Target, an antitoxin Xre/MbcA/ParS-like toxin-binding domain-containing protein from Neiella: MDHYKSIFELARKVLGDRRLAESWMTTKLASLNNQTPEELLKSSANGHKELEGYLSNMLDVMCGAK

Starting nanobody, numbered sequentially along the chain: QVQLVETGGGLVQPGGSLKLSCAASGSTFRLLNLGWYRQAPGKQRELVATMSANGGTKSEDSVKGRFTISRDNAKNTVYLQMNSLKPEDTAVYYCNAGHLLFPSTSYWGQGTQVTVSS

The target site was largely hydrophobic. Its helices contributed Val14, Leu15, Leu20, Ser23, Trp24, Tyr54, Leu55, Met58, Val61 and Met62, and its loops Gly16, Asp17, Thr27, Leu29 and Lys66. The starting nanobody met it with CDR1 (Thr28, Arg30, Leu31) and CDR3 (Leu100 to Pro103). Every structure and binding effect described here was computed, not measured.

## Trial 1: positions 30, 54 and 101

The combination p.Arg30Met + p.Asn54Asp + p.Leu101Met gave a much better predicted binder and became the working design. In CDR1, Met30 stayed against target Met62 but gave up arginine's hydrogen bond to that residue's backbone. In CDR2, Asn54 had grazed target Lys66, while Asp54 found no steady partner.

In CDR3, Met101 kept leucine's contacts with target Leu15, Trp24, Tyr54 and Met58 and added Val14, although a backbone hydrogen bond to Trp24 disappeared. Binder Ser27 also gained a hydrogen bond to the backbone of target Leu15. A longer, flexible side chain may suit the hydrophobic cluster around position 101, but this trial could not apportion the credit.

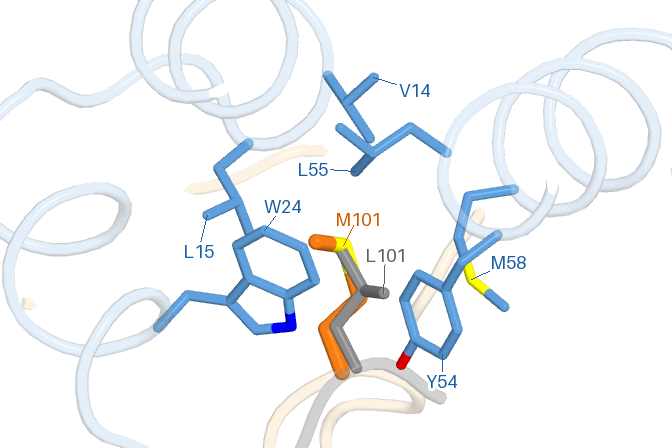
Binder p.Leu101Met among target Val14, Leu15, Trp24, Tyr54, Leu55 and Met58, with the old side chain gray, the new one orange and target residues blue. Here and below, any dashes link polar atoms that lie close in one sampled model; only those that persist from model to model count as bonds in the text.

## Trial 2: position 100

With p.Leu100Asn, predicted binding was far weaker than for the working design. Leu100 in CDR3 had rested against target Met58, and the variant could not be placed reliably on the target. Asparagine is close to leucine in size, so its polar amide was probably a poor match for this greasy surface.

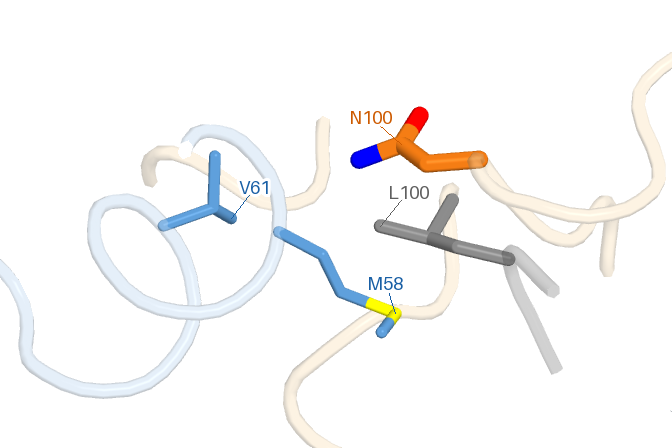
Binder p.Leu100Asn beside target Met58 and Val61.

## Trial 3: position 31

The p.Leu31Met variant was expected to be a much weaker binder. Leu31 in CDR1 had bridged target Met58, Val61 and Met62, whereas methionine reached only Met58. The bond from binder Ser27 to the target Leu15 backbone was also lost. Both side chains are hydrophobic, which suggested that leucine's branched shape mattered here.

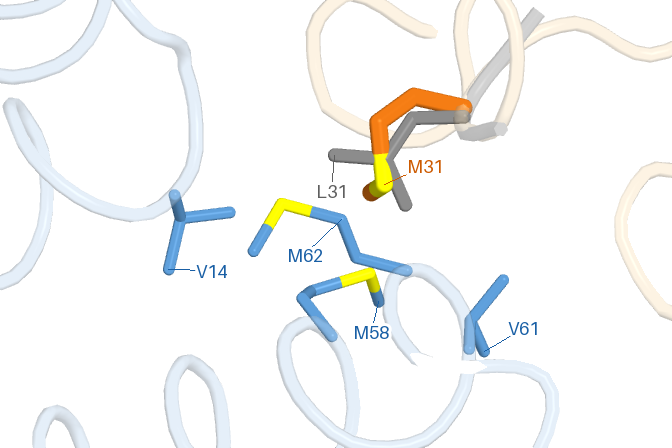
Binder p.Leu31Met with target Val14, Met58, Val61 and Met62.

## Trial 4: position 31

Substitution p.Leu31Tyr was computed to be strongly unfavorable. Leucine's fit against target Met58, Val61 and Met62 gave way to an uncertain binding mode. A rigid ring tipped with a hydroxyl may have been hard to accommodate in that space.

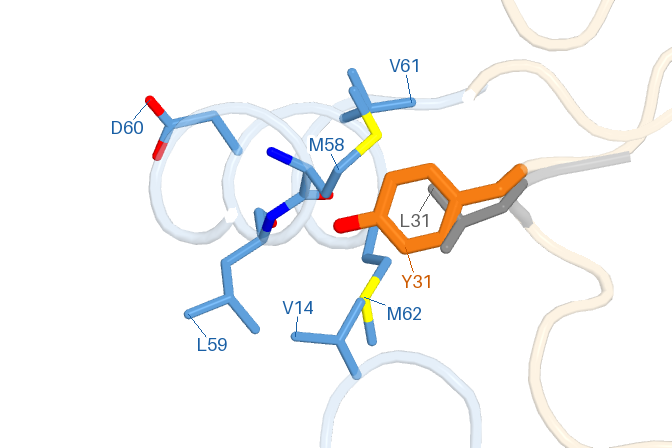
Binder p.Leu31Tyr, laid onto the earlier design's pose, with target Val14 and Met58 through Met62.

## Trial 5: position 100

Introducing p.Leu100Phe made a far poorer predicted binder. No dependable pose emerged once the leucine touching target Met58 was replaced. Phenylalanine preserved the nonpolar character, so this position seemed to select for size and shape as well.

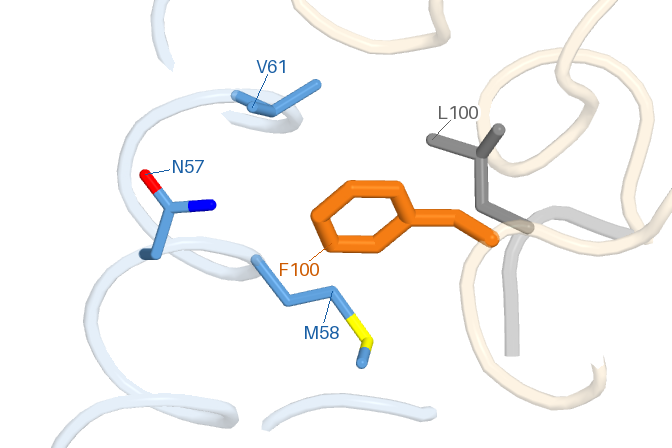
Binder p.Leu100Phe near target Asn57, Met58 and Val61.

## Trial 6: position 102

After p.Phe102Ile, predicted binding was about the same, and the working design kept phenylalanine. Its ring, in CDR3, lay across target Leu15, Leu20, Ser23 and Trp24, while isoleucine touched only Leu20 and Trp24. The contacts did not explain why this smaller footprint carried no evident cost.

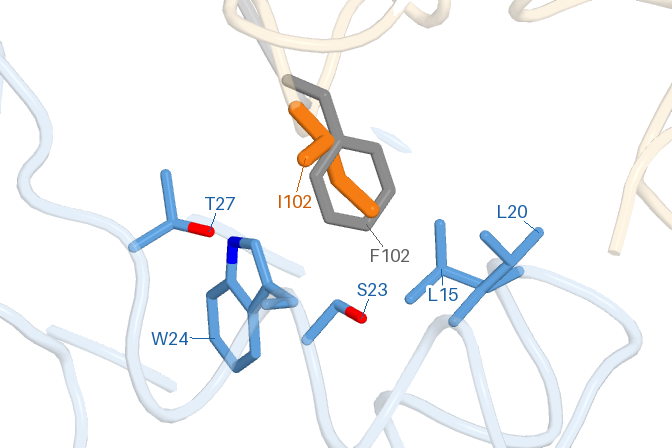
Binder p.Phe102Ile with target Leu15, Leu20, Ser23, Trp24 and Thr27.

## Trial 7: position 53

The variant carrying p.Ala53Phe was expected to be a stronger binder and became the working design. Ala53 in CDR2 had made no lasting contact, whereas phenylalanine reached target Val61. The ring probably extended the hydrophobic interface by covering a surface that alanine's methyl group was too short to meet.

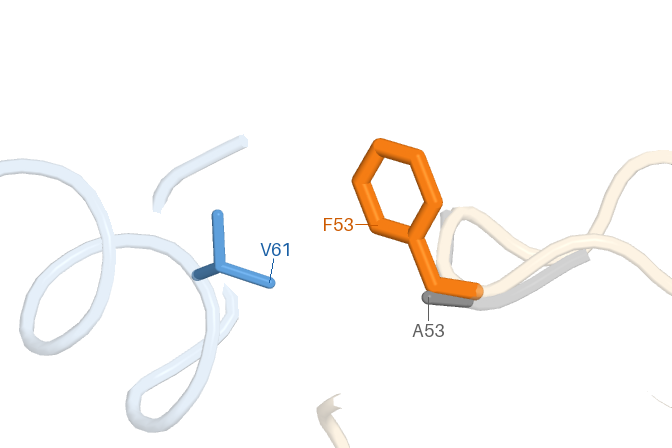
Binder p.Ala53Phe next to target Val61.

## Trial 8: position 102

For p.Phe102Val, predicted binding was much weaker. In the updated working design, Phe102 touched target Leu15, Leu20, Ser23, Trp24 and Thr27, and valine retained only Leu20 and Trp24. A new backbone hydrogen bond from binder Gln1 to target Asp17 did not compensate.

Isoleucine had kept the same two partners without a penalty, so the contacts alone did not account for the difference. Valine, one carbon smaller, may have filled the space less well, though the two were tested in different backgrounds.

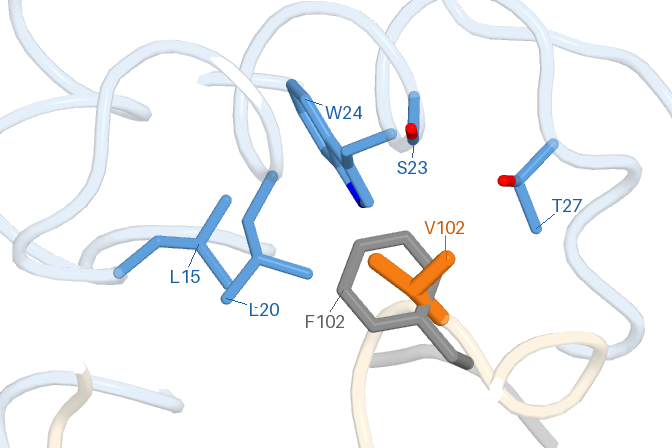
Binder p.Phe102Val against target Leu15, Leu20, Ser23, Trp24 and Thr27.

## Trial 9: position 28

The change p.Thr28Ile was computed to be highly unfavorable. In the working design, Thr28 in CDR1 hydrogen-bonded to the backbone of target Val14, shared a backbone-to-backbone bond with Leu15, and leaned against Met62. Isoleucine kept only the Met62 contact, and neighboring binder Ser27 also lost its bond to Leu15. Both threonine and isoleucine branch at the beta carbon, but only threonine has a hydroxyl, which likely anchored this stretch of loop to the target backbone.

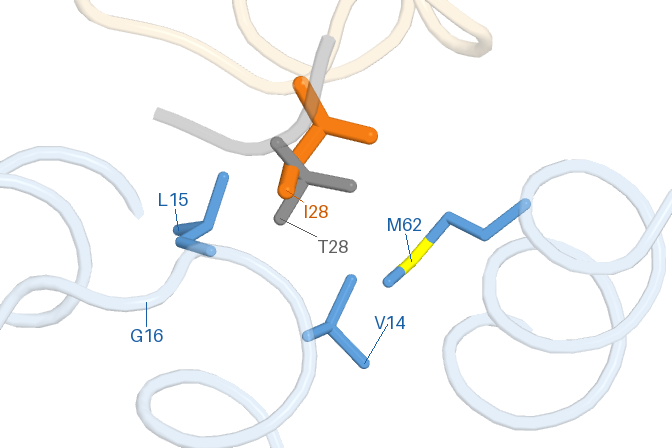
Binder p.Thr28Ile with target Val14, Leu15, Gly16 and Met62.

## Trial 10: positions 26, 53 and 102

Together, p.Gly26Ser + p.Phe53Ser + p.Phe102Leu produced a much poorer predicted binder. Gly26 in CDR1 had brushed target Leu15, Asp17 and Leu20, but Ser26 held no steady contact. Ser53 lost the reach to target Val61. Leu102 kept target Leu20, Ser23 and Trp24 while letting go of Leu15 and Thr27.

Binder Thr28 traded both hydrogen bonds for simple contact with target Leu15, and binder Pro103 picked up target Thr27. With losses in all three loops, no single substitution could be blamed.

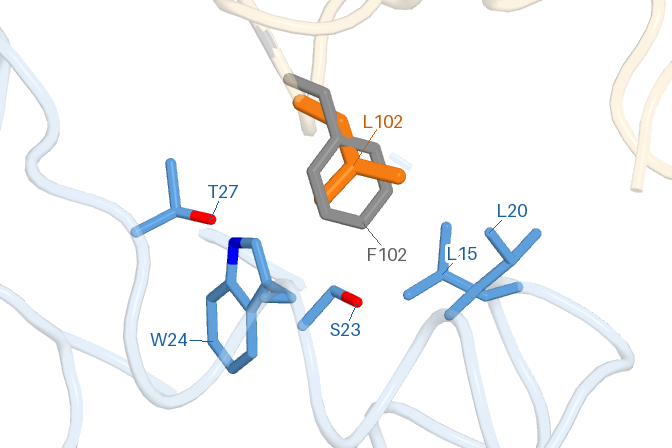
Binder p.Phe102Leu with target Leu15, Leu20, Ser23, Trp24 and Thr27.

## Trial 11: position 100

With p.Leu100Lys, the nanobody was expected to be a far weaker binder. Leucine had covered target Met58, and the lysine variant had no convincing placement. Lysine's long chain and charged tip were presumably ill-suited to a spot that favored a compact, nonpolar group.

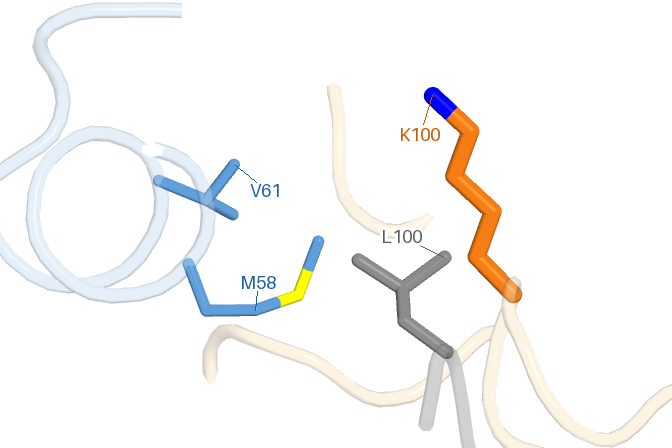
Binder p.Leu100Lys, superposed on the earlier design's pose, beside target Met58 and Val61.

## Trial 12: position 101

The reversion p.Met101Leu left predicted binding much weaker. Met101 had nestled among target Val14, Leu15, Trp24, Tyr54 and Met58, and with leucine restored the pose became uncertain. This isolated one substitution from trial 1 and supported methionine's importance in the working design. Its unbranched chain may have threaded between the target side chains more easily, although leucine had been accommodated in the starting design.

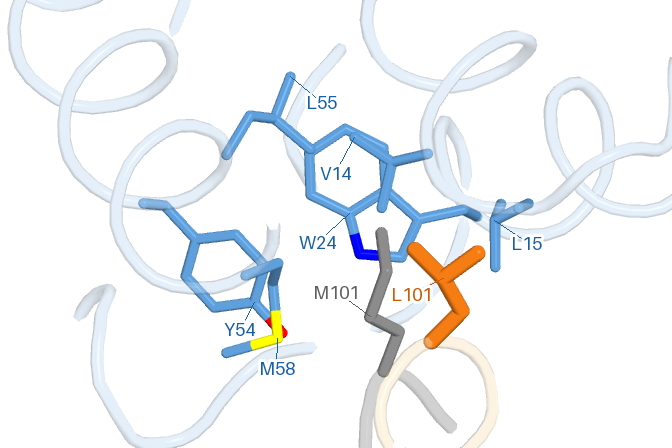
Binder p.Met101Leu, laid onto the earlier design's pose, among target Val14, Leu15, Trp24, Tyr54, Leu55 and Met58.

## Trial 13: positions 27, 31 and 102

The set p.Ser27Asp + p.Leu31Ala + p.Phe102Val was computed to be very unfavorable. It replaced the serine bonded to the target Leu15 backbone, shortened the leucine spanning target Met58, Val61 and Met62, and removed the ring beside target Trp24. The resulting complex could not be modelled with confidence. Val102 had already been costly alone, so the effects of Asp27 and Ala31 remained unresolved.

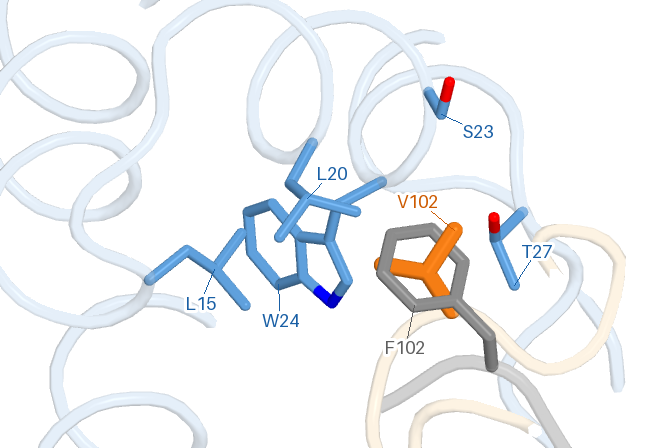
Binder p.Phe102Val near target Leu15, Leu20, Ser23, Trp24 and Thr27.

## Trial 14: position 27

Substitution p.Ser27Thr yielded a better predicted binder and was carried into the working design. Threonine preserved serine's hydrogen bond from CDR1 to the target Leu15 backbone, so no new contact explained the gain. Its extra methyl group may have helped hold the hydroxyl in a bonding orientation.

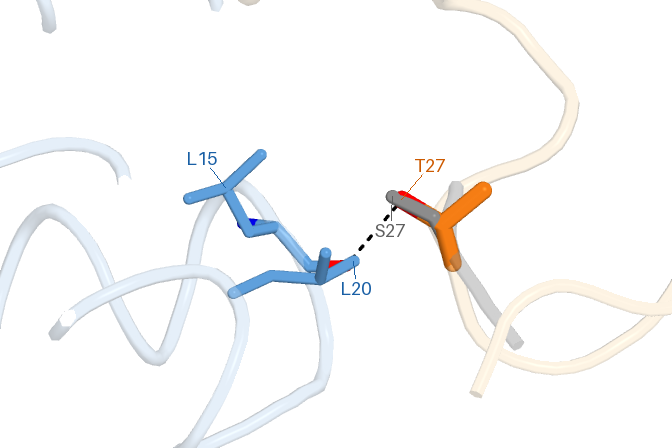
Binder p.Ser27Thr beside target Leu15 and Leu20.

## Trial 15: positions 27, 53 and 103

Predicted binding was far weaker with p.Thr27Ile + p.Phe53Val + p.Pro103Lys. Binder Thr27 had bonded to target Leu15, Phe53 had met target Val61, and Pro103 in CDR3 had rested on target Leu29. The variant lacked a trustworthy pose. Losing the hydroxyl, shrinking the ring or exchanging a rigid proline for a flexible, charged residue could each have contributed.

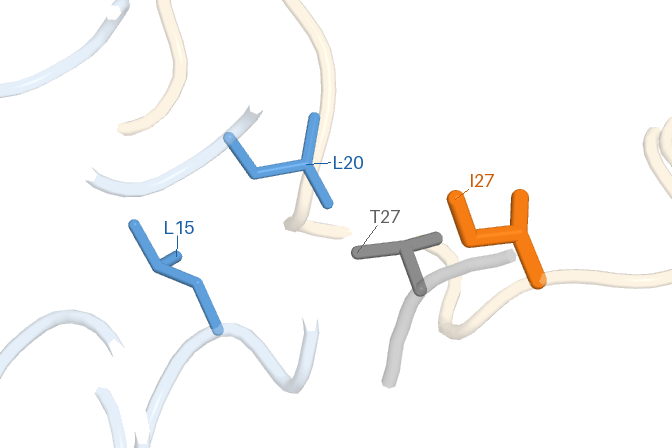
Binder p.Thr27Ile with target Leu15 and Leu20.

## Trial 16: position 27

On its own, p.Thr27Lys gave a poorer predicted binder. Lysine lost the bond to the target Leu15 backbone and only skimmed target Met62. Binder Thr28 lost its hydrogen bonds to target Val14 and Leu15, touching Leu15 instead, and binder Leu31 lost a contact with Val14. As in trial 9, removing one hydroxyl also undid the neighbor's bonding, suggesting that positions 27 and 28 worked as a unit.

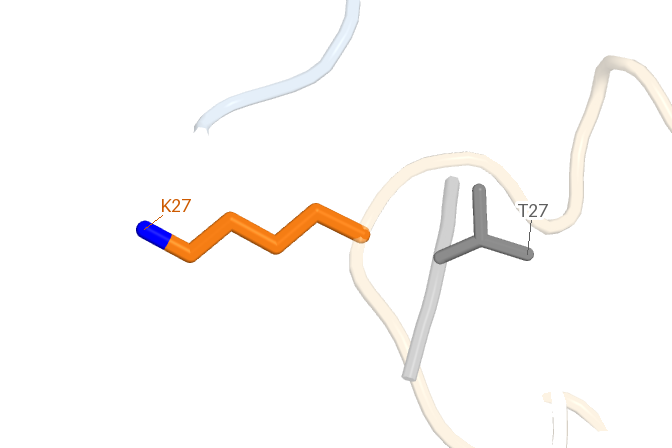
Binder p.Thr27Lys, with the old binder laid onto the new pose and no target residue close enough to be drawn.

## Trial 17: position 100

The p.Leu100Tyr variant was expected to be a much weaker binder. With tyrosine replacing the leucine at target Met58, the docking was unreliable. This matched the asparagine, phenylalanine and lysine results and pointed to a narrow preference for a medium-sized aliphatic side chain.

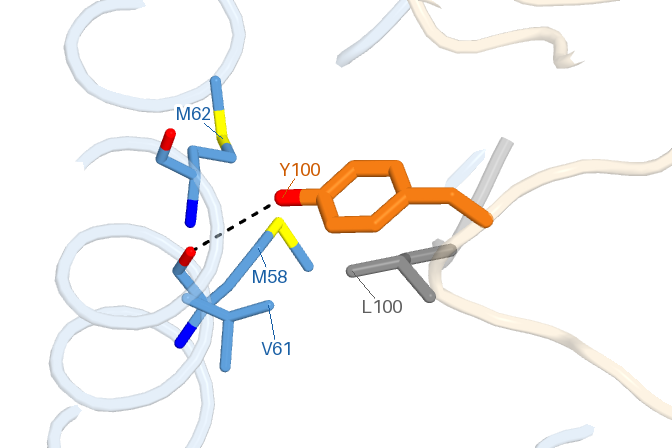
Binder p.Leu100Tyr near target Met58, Val61 and Met62.

## Trial 18: position 102

Substitution p.Phe102Met was computed to be unfavorable. Methionine kept target Leu20 and Ser23 but lost Leu15 and Trp24, and a new contact between binder His99 and target Leu15 did not make up for it. Leaving Trp24 may have mattered, although valine had kept that contact and still fared badly.

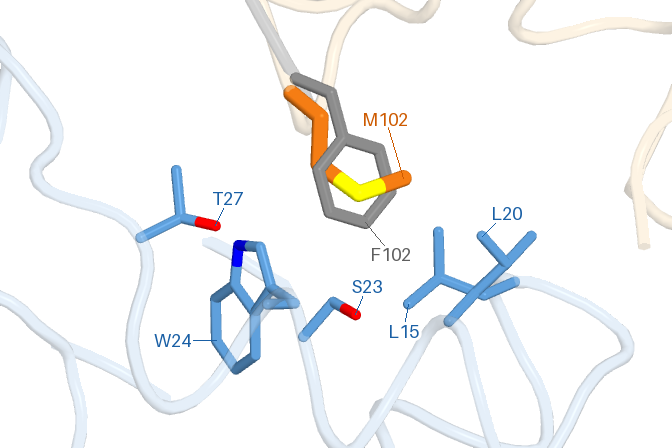
Binder p.Phe102Met with target Leu15, Leu20, Ser23, Trp24 and Thr27.

## Final design and what the target favored

The overall best was the working design from trial 14, carrying p.Ser27Thr + p.Arg30Met + p.Ala53Phe + p.Asn54Asp + p.Leu101Met. It was a much better predicted binder than the start, with a confidently modelled interface.

Final sequence: QVQLVETGGGLVQPGGSLKLSCAASGTTFMLLNLGWYRQAPGKQRELVATMSFDGGTKSEDSVKGRFTISRDNAKNTVYLQMNSLKPEDTAVYYCNAGHLMFPSTSYWGQGTQVTVSS

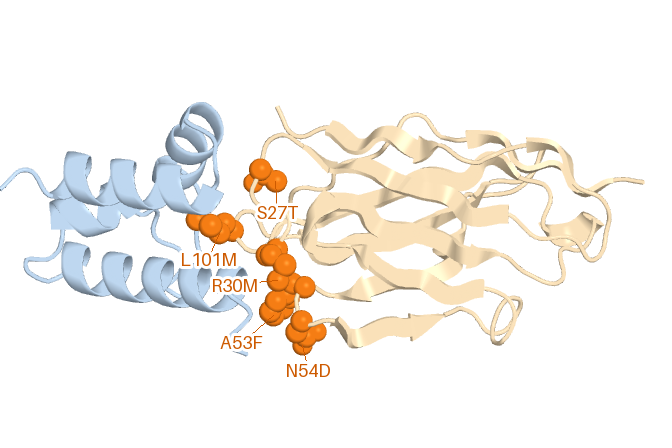
The whole final complex, with the target pale blue, the binder pale orange and side chains that differ from the start shown as orange spheres.

The predictions favored a closely fitted hydrophobic interface with a polar anchor in CDR1. That anchor called for small hydroxyl side chains, with binder Thr27 and Thr28 bonding to the target backbone at Val14 and Leu15. Shape mattered in the core, where the models preferred leucine at binder position 31 against target Val14, Met58, Val61 and Met62, leucine at 100 against Met58, and methionine at 101 in the cluster around Trp24 and Tyr54.

Binder position 102 favored phenylalanine over target Leu15, Leu20, Ser23 and Trp24, with isoleucine comparable in the one background tried. Phenylalanine at 53 added coverage of target Val61. Binder Met30, Asp54 and Pro103 touched target Met62, Lys66 and Leu29, respectively, in the final model, but none was tested alone.

The predictions argued against removing either anchoring hydroxyl, and against methionine or tyrosine at 31, polar, charged or aromatic residues at 100, leucine at 101, and valine or methionine at 102.